# Reshaping a minibinder against a Deinococcus DUF5666 protein

The target was a DUF5666 domain-containing protein from Deinococcus.

Target sequence: MKVRTLLCAALLSLSSGSVQASVPQGMTLKLMHEGVQLVGTLKIARTDELLGVWSSAGRARLLRCEPRCKVVTSIPMPGTLTLGTDARARVVLGGTFKVGQRVGLVFRLKNAQIVSVQATVTR

Starting binder: SAKQLLEALKSFAGGGEMEIETLLEMKEYAKELLEKRENLSEEERRQLRAIIEFAERLEEEFKATGKPFKISKKKLYEILVRSQ

The two are predicted to dock like this:
Amino acid sequence: MKVRTLLCAALLSLSSGSVQASVPQGMTLKLMHEGVQLVGTLKIARTDELLGVWSSAGRARLLRCEPRCKVVTSIPMPGTLTLGTDARARVVLGGTFKVGQRVGLVFRLKNAQIVSVQATVTR
Amino acid sequence: SAKQLLEALKSFAGGGEMEIETLLEMKEYAKELLEKRENLSEEERRQLRAIIEFAERLEEEFKATGKPFKISKKKLYEILVRSQ
């Protein structure tokens, strides 16, 4: 237990002089009828492309909604990507989730390094 | 990077059931890093090869059983220790 905590803290400390701009902040998973939807922002210093999201629970799908939603293989990121219920770009995970559940997510980007976050399921 | 991918796998260990497609994508990403990155340390290369081998074994188990799987922290550790 403490060894894991120390390793996580060490990684964050090592990045303190160059806060990873690619680490999403405020990411949550909003509980939906048949799964969850990722809500938050992903900030990248340069234009990039979201190629996928890996999840510790269920399989993530990328959607483009204009206004009907369609599964897509990538989402353009002109610097900042806003994900949410009203956004054109969405990420959803199917399955059964509980409020308060923590889910590991990994964003695969075309050019930048992968980004890991923990997101909490909320109402 | 190999470290980030390894941390991702560790964060998944003990979670819910993982779909084989996610594991295959992680395997392909590891192969891409080995093929395209010239500045990887020998330790990083060993870790990426270990991740690929781990994924290939799980893929074979999935093909044989058809059952969803979970990443075991113990098994992941054993593979990474053996790769050093």

All structures and binding outcomes here were predicted, and none was measured experimentally.

## The surface around target Trp54 and Val106

Trial 1 applied p.Ala8Val and p.Phe12Met to the starting binder, the first template. Ala8 had grazed target Val106 and Ser116, while Phe12 lay across Trp54, Ser55, Ser56, Gly104 and Val106. The pair was predicted to be strongly damaging. No reliable complex emerged, perhaps because methionine lacked the ring's broad face, although either replacement could have been responsible.

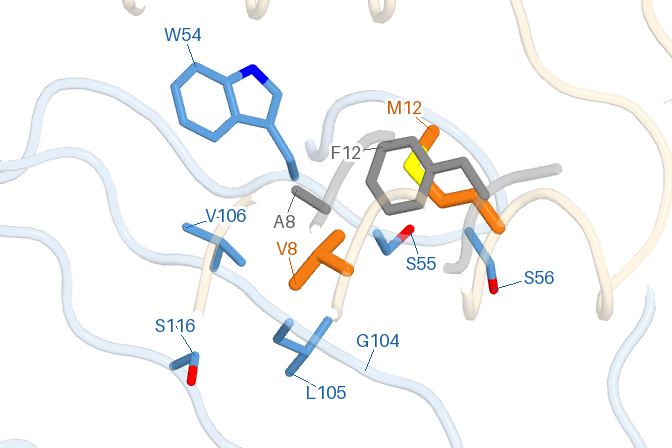
Replacements p.Phe12Met and p.Ala8Val near target Trp54 and Val106, with old side chains gray, new ones orange and target residues blue. These views use one predicted model apiece and draw its polar contacts as dashes; the discussion ignores those that don't recur across predictions.

Trial 2 made p.Thr22Ser in helix 2, where threonine rested against target Trp54. Predicted affinity fell sharply. The binder could not be placed with confidence, suggesting that this template depended on threonine's methyl group.

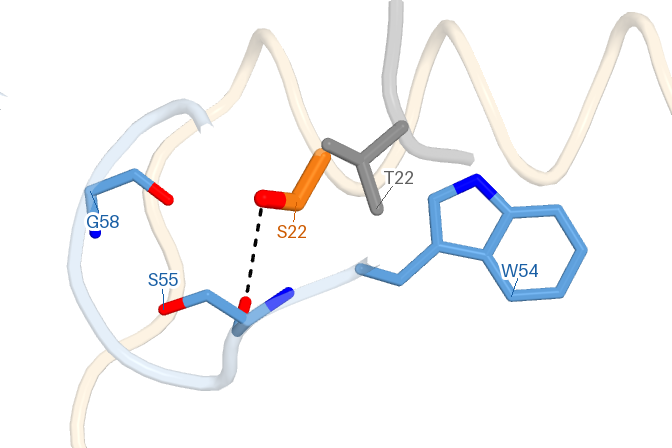
Replacement p.Thr22Ser beside target Trp54, Ser55 and Gly58.

Trial 3 combined p.Phe12Ala, p.Glu25Ser and p.Met26Ser. Each original residue touched target Trp54, and Glu25 also hydrogen-bonded to it. The predicted effect was strongly negative. No dependable binding mode remained, plausibly because the smaller side chains left the tryptophan uncovered.

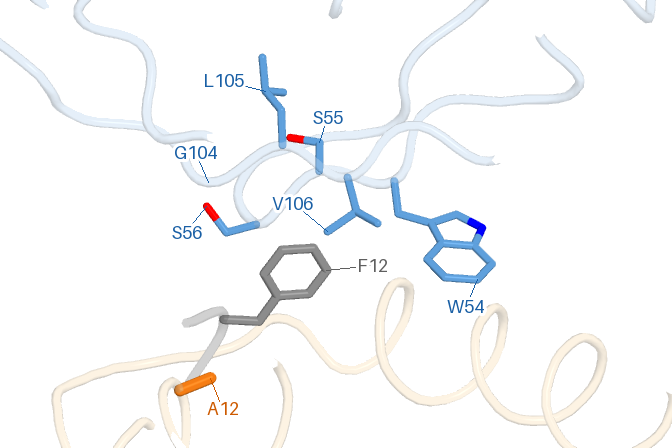
Replacement p.Phe12Ala, overlaid on the template's pose near target Trp54 and Val106.

Trial 4 introduced p.Gln4Glu, p.Ser11Val and p.Glu53Ala. Gln4 had hydrogen-bonded to target Gln113 and the Ile114 backbone, Ser11 brushed target Gln118, and binder Glu53 made no lasting contact. The set was predicted to be deleterious. Glu4 lost those hydrogen bonds, while Val11 took over target Gly104 and Val106 from Phe12, so the new packing may merely have displaced the old.

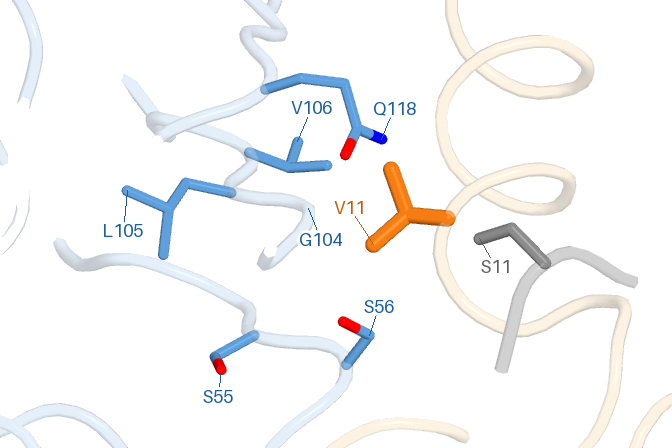
Replacement p.Ser11Val near target Gly104, Val106 and Gln118.

Trial 5 tested p.Phe12Asn alone, removing the ring that spanned target Trp54 and Val106. Predicted affinity dropped steeply. No convincing complex formed; a small polar amide probably suited this largely nonpolar patch poorly.

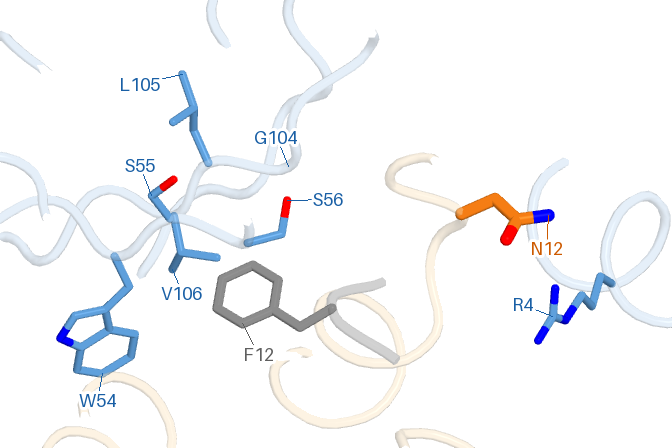
Replacement p.Phe12Asn, overlaid on the template's pose near target Trp54 and Val106.

Trial 6 brought together p.Lys3Arg, p.Glu17Lys, p.Glu21Tyr and p.Tyr29Phe. Lys3 had no steady partner, Glu17 skimmed target Ser56 and Gly58, Glu21 met target Arg59, and Tyr29 touched target Trp54 and Ile114. The combination was predicted to be severely damaging. The binder's placement became uncertain, possibly because its surface near Arg59 had turned more positive.

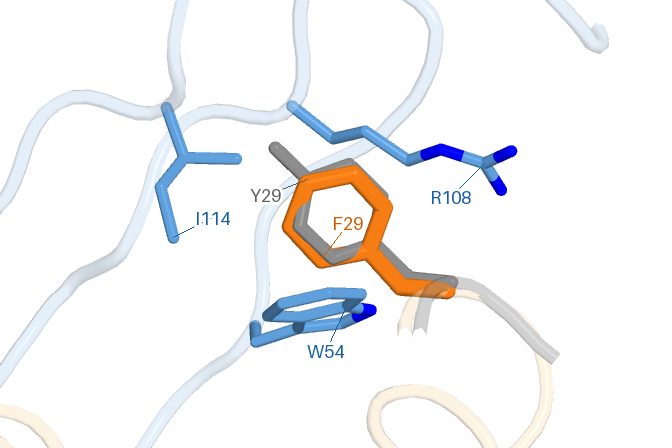
Replacement p.Tyr29Phe, overlaid on the template's pose by target Trp54, Arg108 and Ile114.

## The target's Ser56 loop and neighboring strands

Trial 7 made p.Gly15Ile, p.Glu17Gln, p.Glu19Ala and p.Ile79Phe. Gly15 and Glu17 had lightly touched target Ser56, Glu19 leaned on target Arg59, and Ile79 had no stable contact. The predicted effect was positive, and this became the template. Ile15 reached target Gly104 and Gln118, Ala19 formed a backbone-to-backbone hydrogen bond with Ser56, and binder Thr22 bonded to the target's Ser55 backbone. Gln17 stayed marginal and Phe79 stayed clear. Added nonpolar coverage and closer backbone pairing probably helped, though no replacement was isolated.

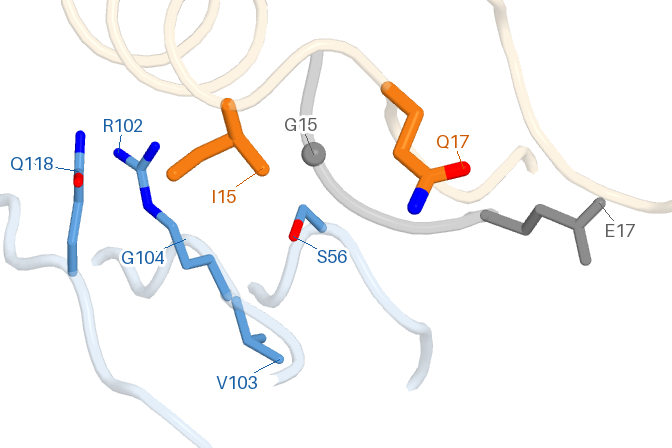
Replacements p.Gly15Ile and p.Glu17Gln near target Ser56, Gly104 and Gln118, with the old binder overlaid on the new pose.

Trial 8 paired p.Gln4Glu with p.Ser11Ile in helix 1. Gln4 had contacted target Gln113 and Ile114, while Ser11 scarcely reached Ser116. Predicted affinity rose, and both replacements were kept. Glu4 retained Ile114, and Ile11 covered target Val106 and Ser116. Binder Ala8 moved from Val106 to Trp54 and Glu21 met Arg59, although Phe12 and Ile15 left Gly104. Isoleucine's nonpolar bulk plausibly suited Val106, but both the template and the accompanying replacements differed from trial 4.

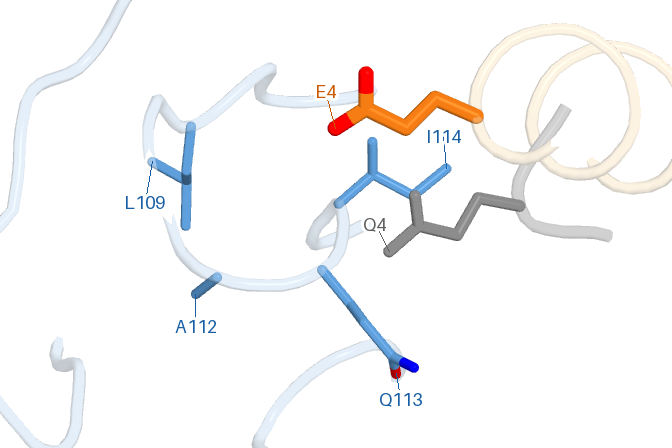
Replacement p.Gln4Glu beside target Gln113 and Ile114.

Trial 9 applied p.Ile11Leu, p.Phe12Tyr and p.Ala19Phe. Ile11 and Phe12 had shared target Val106, while Ala19 bonded to target Ser56 and nestled against Ala57 and Gly58. The set was predicted to be highly deleterious. No trustworthy arrangement was found; the added hydroxyl or the bulk beside the loop may have disrupted a close fit.

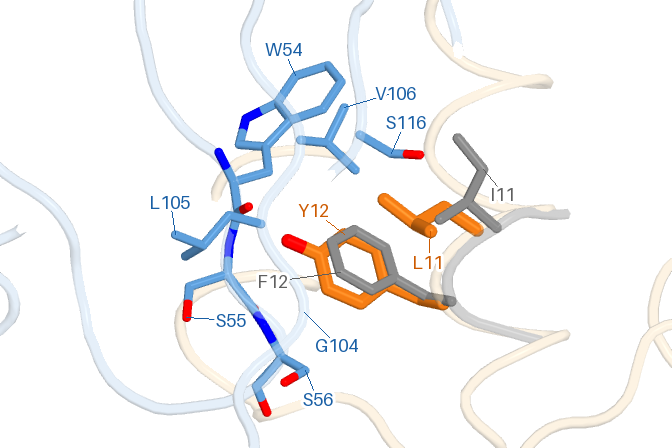
Replacements p.Phe12Tyr and p.Ile11Leu, overlaid on the template's pose near target Trp54, Val106 and Ser116.

Trial 10 tested p.Leu5Lys and p.Ile11Met, at residues touching target Trp54 and the Val106–Ser116 patch, respectively. Predicted affinity fell heavily. The complex could not be modelled reliably, perhaps because a charge and a more flexible chain replaced firm hydrophobic contacts.

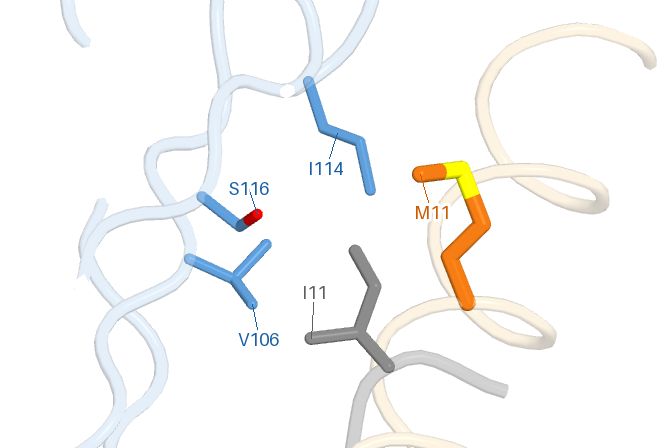
Replacement p.Ile11Met, overlaid on the template's pose near target Val106, Ile114 and Ser116.

Trial 11 introduced p.Ala19Trp and p.Thr22Val, where the old residues hydrogen-bonded to the target backbone at Ser56 and Ser55, respectively. The predicted effect was markedly negative. The binder shifted and both bonds disappeared, leaving Trp19 against target Ala57 and Val22 against Trp54 and Gly58. Valine lacked the bonding hydroxyl, and tryptophan probably crowded the loop.

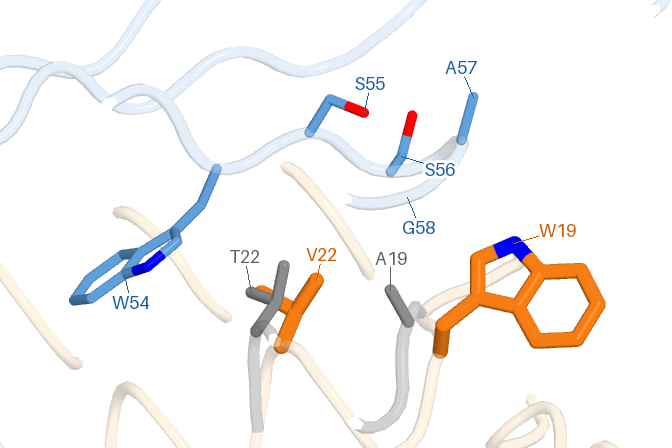
Replacements p.Ala19Trp and p.Thr22Val along target Trp54 to Gly58, with the old binder overlaid on the new pose.

Trial 12 combined p.Leu5Val, p.Ile11Lys, p.Phe12Leu and p.Ala19Arg. Leu5 and Phe12 had touched target Trp54, Ile11 covered Val106, and Ala19 adjoined the Ser56 loop. Together they were predicted to be very damaging. Val5 hardly reached Trp54, Lys11 lost Val106, and Arg19 kept the backbone bond but lost target Gly58. Leu12 retained the ring's partners, so thinner hydrophobic packing overall was a plausible cause.

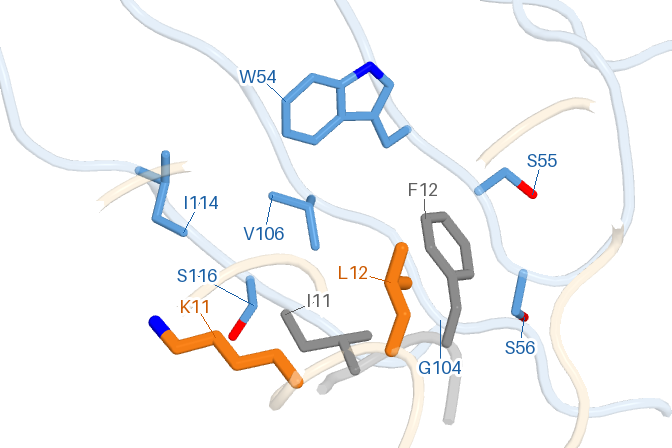
Replacements p.Phe12Leu and p.Ile11Lys near target Trp54, Val106 and Ser116, with the old binder overlaid on the new pose.

## Binder helix 2 and the adjoining strands

Trial 13 made p.Glu7Val, p.Glu25Tyr and p.Tyr29Asp. Glu7 had touched target Ile114, Glu25 formed a salt bridge with target Arg59, and Tyr29 lay against Trp54. Predicted affinity declined sharply. In a shifted pose, Val7 kept Ile114, Tyr25 hydrogen-bonded to Arg59 and Asp29 to Trp54, while binder Thr22 left Trp54. The new bonds apparently did not repay the lost charge pair and aromatic packing.

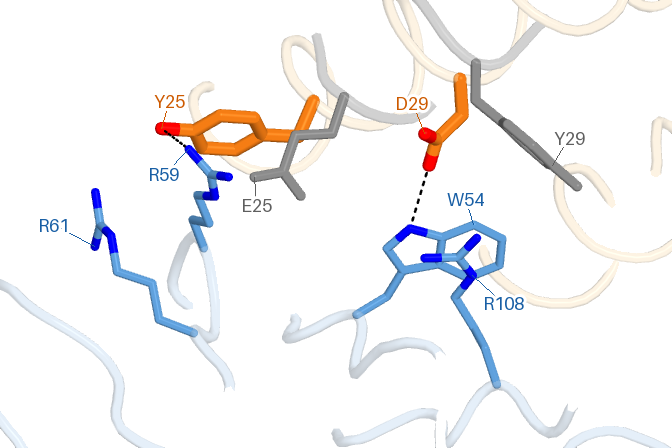
Replacements p.Glu25Tyr and p.Tyr29Asp near target Trp54, Arg59 and Arg108.

Trial 14 paired p.Lys3Asp with p.Ala19Thr. Lys3 had grazed target Gln113, and Ala19 held the Ser56 loop. The pair was predicted to be deleterious. Asp3 had no steady partner, Thr19 kept only target Ala57, and binder Glu21 lost Arg59. A branch so near the main chain may have obstructed backbone pairing.

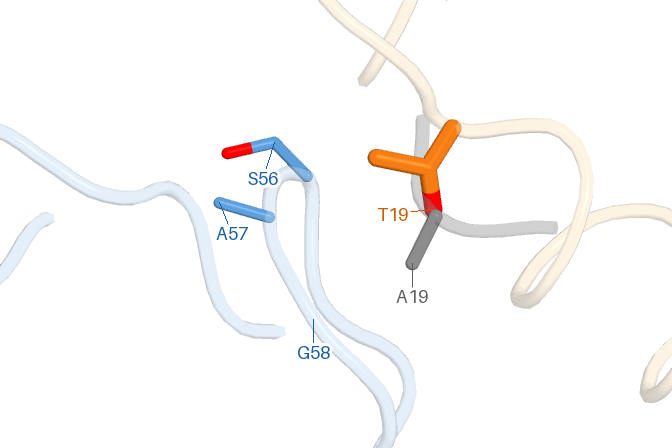
Replacement p.Ala19Thr by target Ser56, Ala57 and Gly58, with the old binder overlaid on the new pose.

Trial 15 repeated p.Thr22Ser, with threonine now both touching target Trp54 and bonding to the Ser55 backbone. The replacement was predicted to be beneficial and entered the template. Ser22 kept both interactions, and binder Gln17 gained a hydrogen bond to the Ser56 backbone, although Glu25 lost its salt bridge. The contrast with trial 2 suggested that context mattered: with the hydroxyl already anchored, dropping the methyl may have eased the fit.

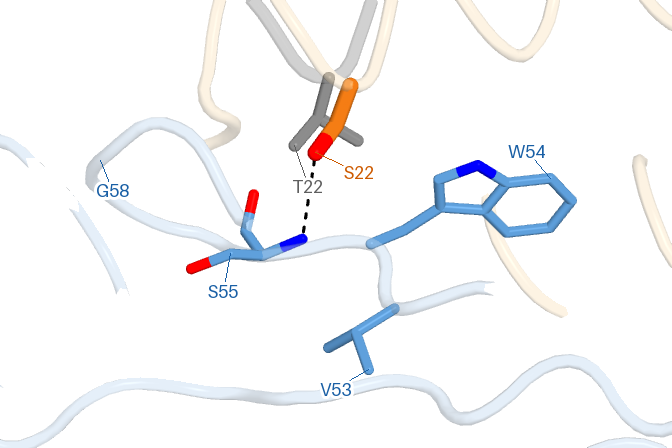
Replacement p.Thr22Ser beside target Val53, Trp54, Ser55 and Gly58.

Trial 16 applied p.Glu7Gln, p.Ile11Val, p.Ala19Gly and p.Tyr29Phe, at residues contacting target Ile114, Val106, the Ser56 loop and Trp54, respectively. The predicted effect was negative. Most contacts survived, including backbone bonds to target Ser55 and Ser56, but Gly19 lost Ala57 and Gly58. Glycine's missing methyl and greater flexibility may have contributed.

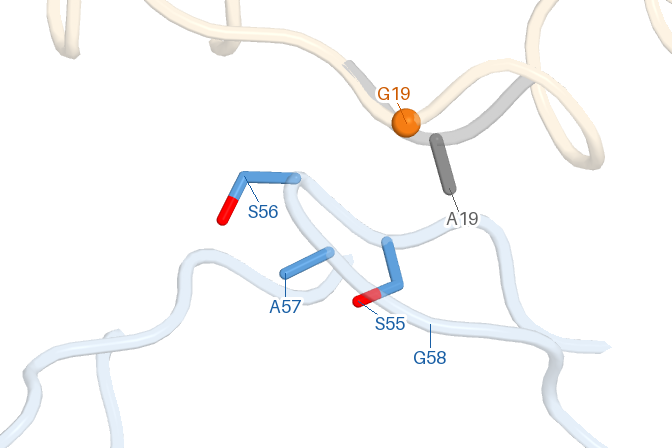
Replacement p.Ala19Gly along target Ser55 to Gly58.

Trial 17 introduced p.Glu38Pro in a loop, p.Lys70Leu in strand 2 and p.Leu76Ile in helix 4, where no old residue touched the target consistently. The set was predicted to be advantageous and was retained. Only Leu70 reached the target, brushing Ser56 and Ala57. Elsewhere, binder Ile15, Gln17 and Tyr29 gained packing against target Gly104, Ser56 and Arg108, respectively. Direct contacts did not explain the gain, which may have reflected a subtle adjustment of the fold.

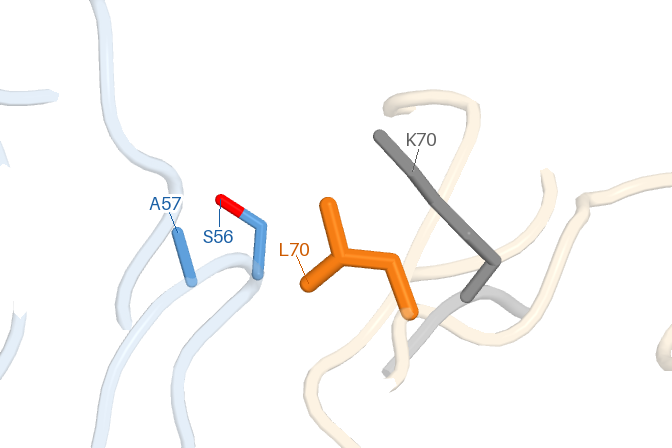
Replacement p.Lys70Leu near target Ser56 and Ala57, with the old binder overlaid on the new pose.

## The whole interface

The best design carried the replacements from trials 7, 8, 15 and 17. It was predicted to bind far better than the starting binder, with a confidently modelled interface.

Final binder: SAKELLEALKIFAGIGQMAIESLLEMKEYAKELLEKRPNLSEEERRQLRAIIEFAERLEEEFKATGKPFLISKKKIYEFLVRSQ

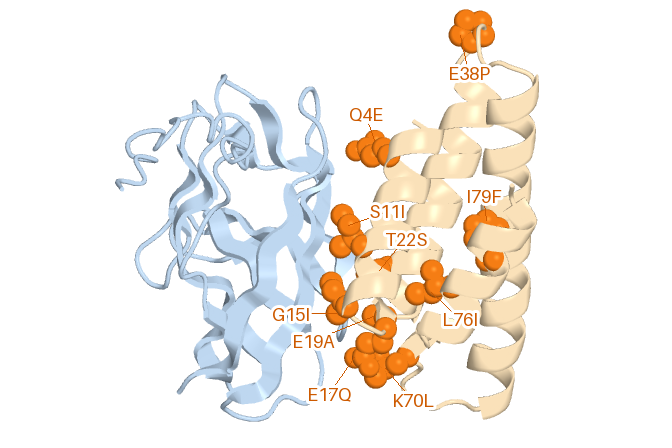
The final complex, with the target pale blue, the binder pale orange and side chains differing from the start as orange spheres.

The predictions favored a largely hydrophobic cradle for target Trp54, built from binder Leu5, Ala8, Phe12, Met26 and Tyr29. Phe12 also reached target Val106, and Ile11 and Ile15 extended the nonpolar cover to Ser116 and Gly104. At the edges, binder Glu4 and Glu7 flanked target Ile114, and Glu21 met Arg59.

Along target Ser55 to Gly58, they favored close backbone contact: alanine at binder position 19, a small hydroxyl side chain at 22 and a hydrogen-bonding amide at 17. They disfavored every variant that replaced Phe12, put lysine at 5 or 11, or made Ala19 larger or smaller, although most of that evidence came from combined replacements.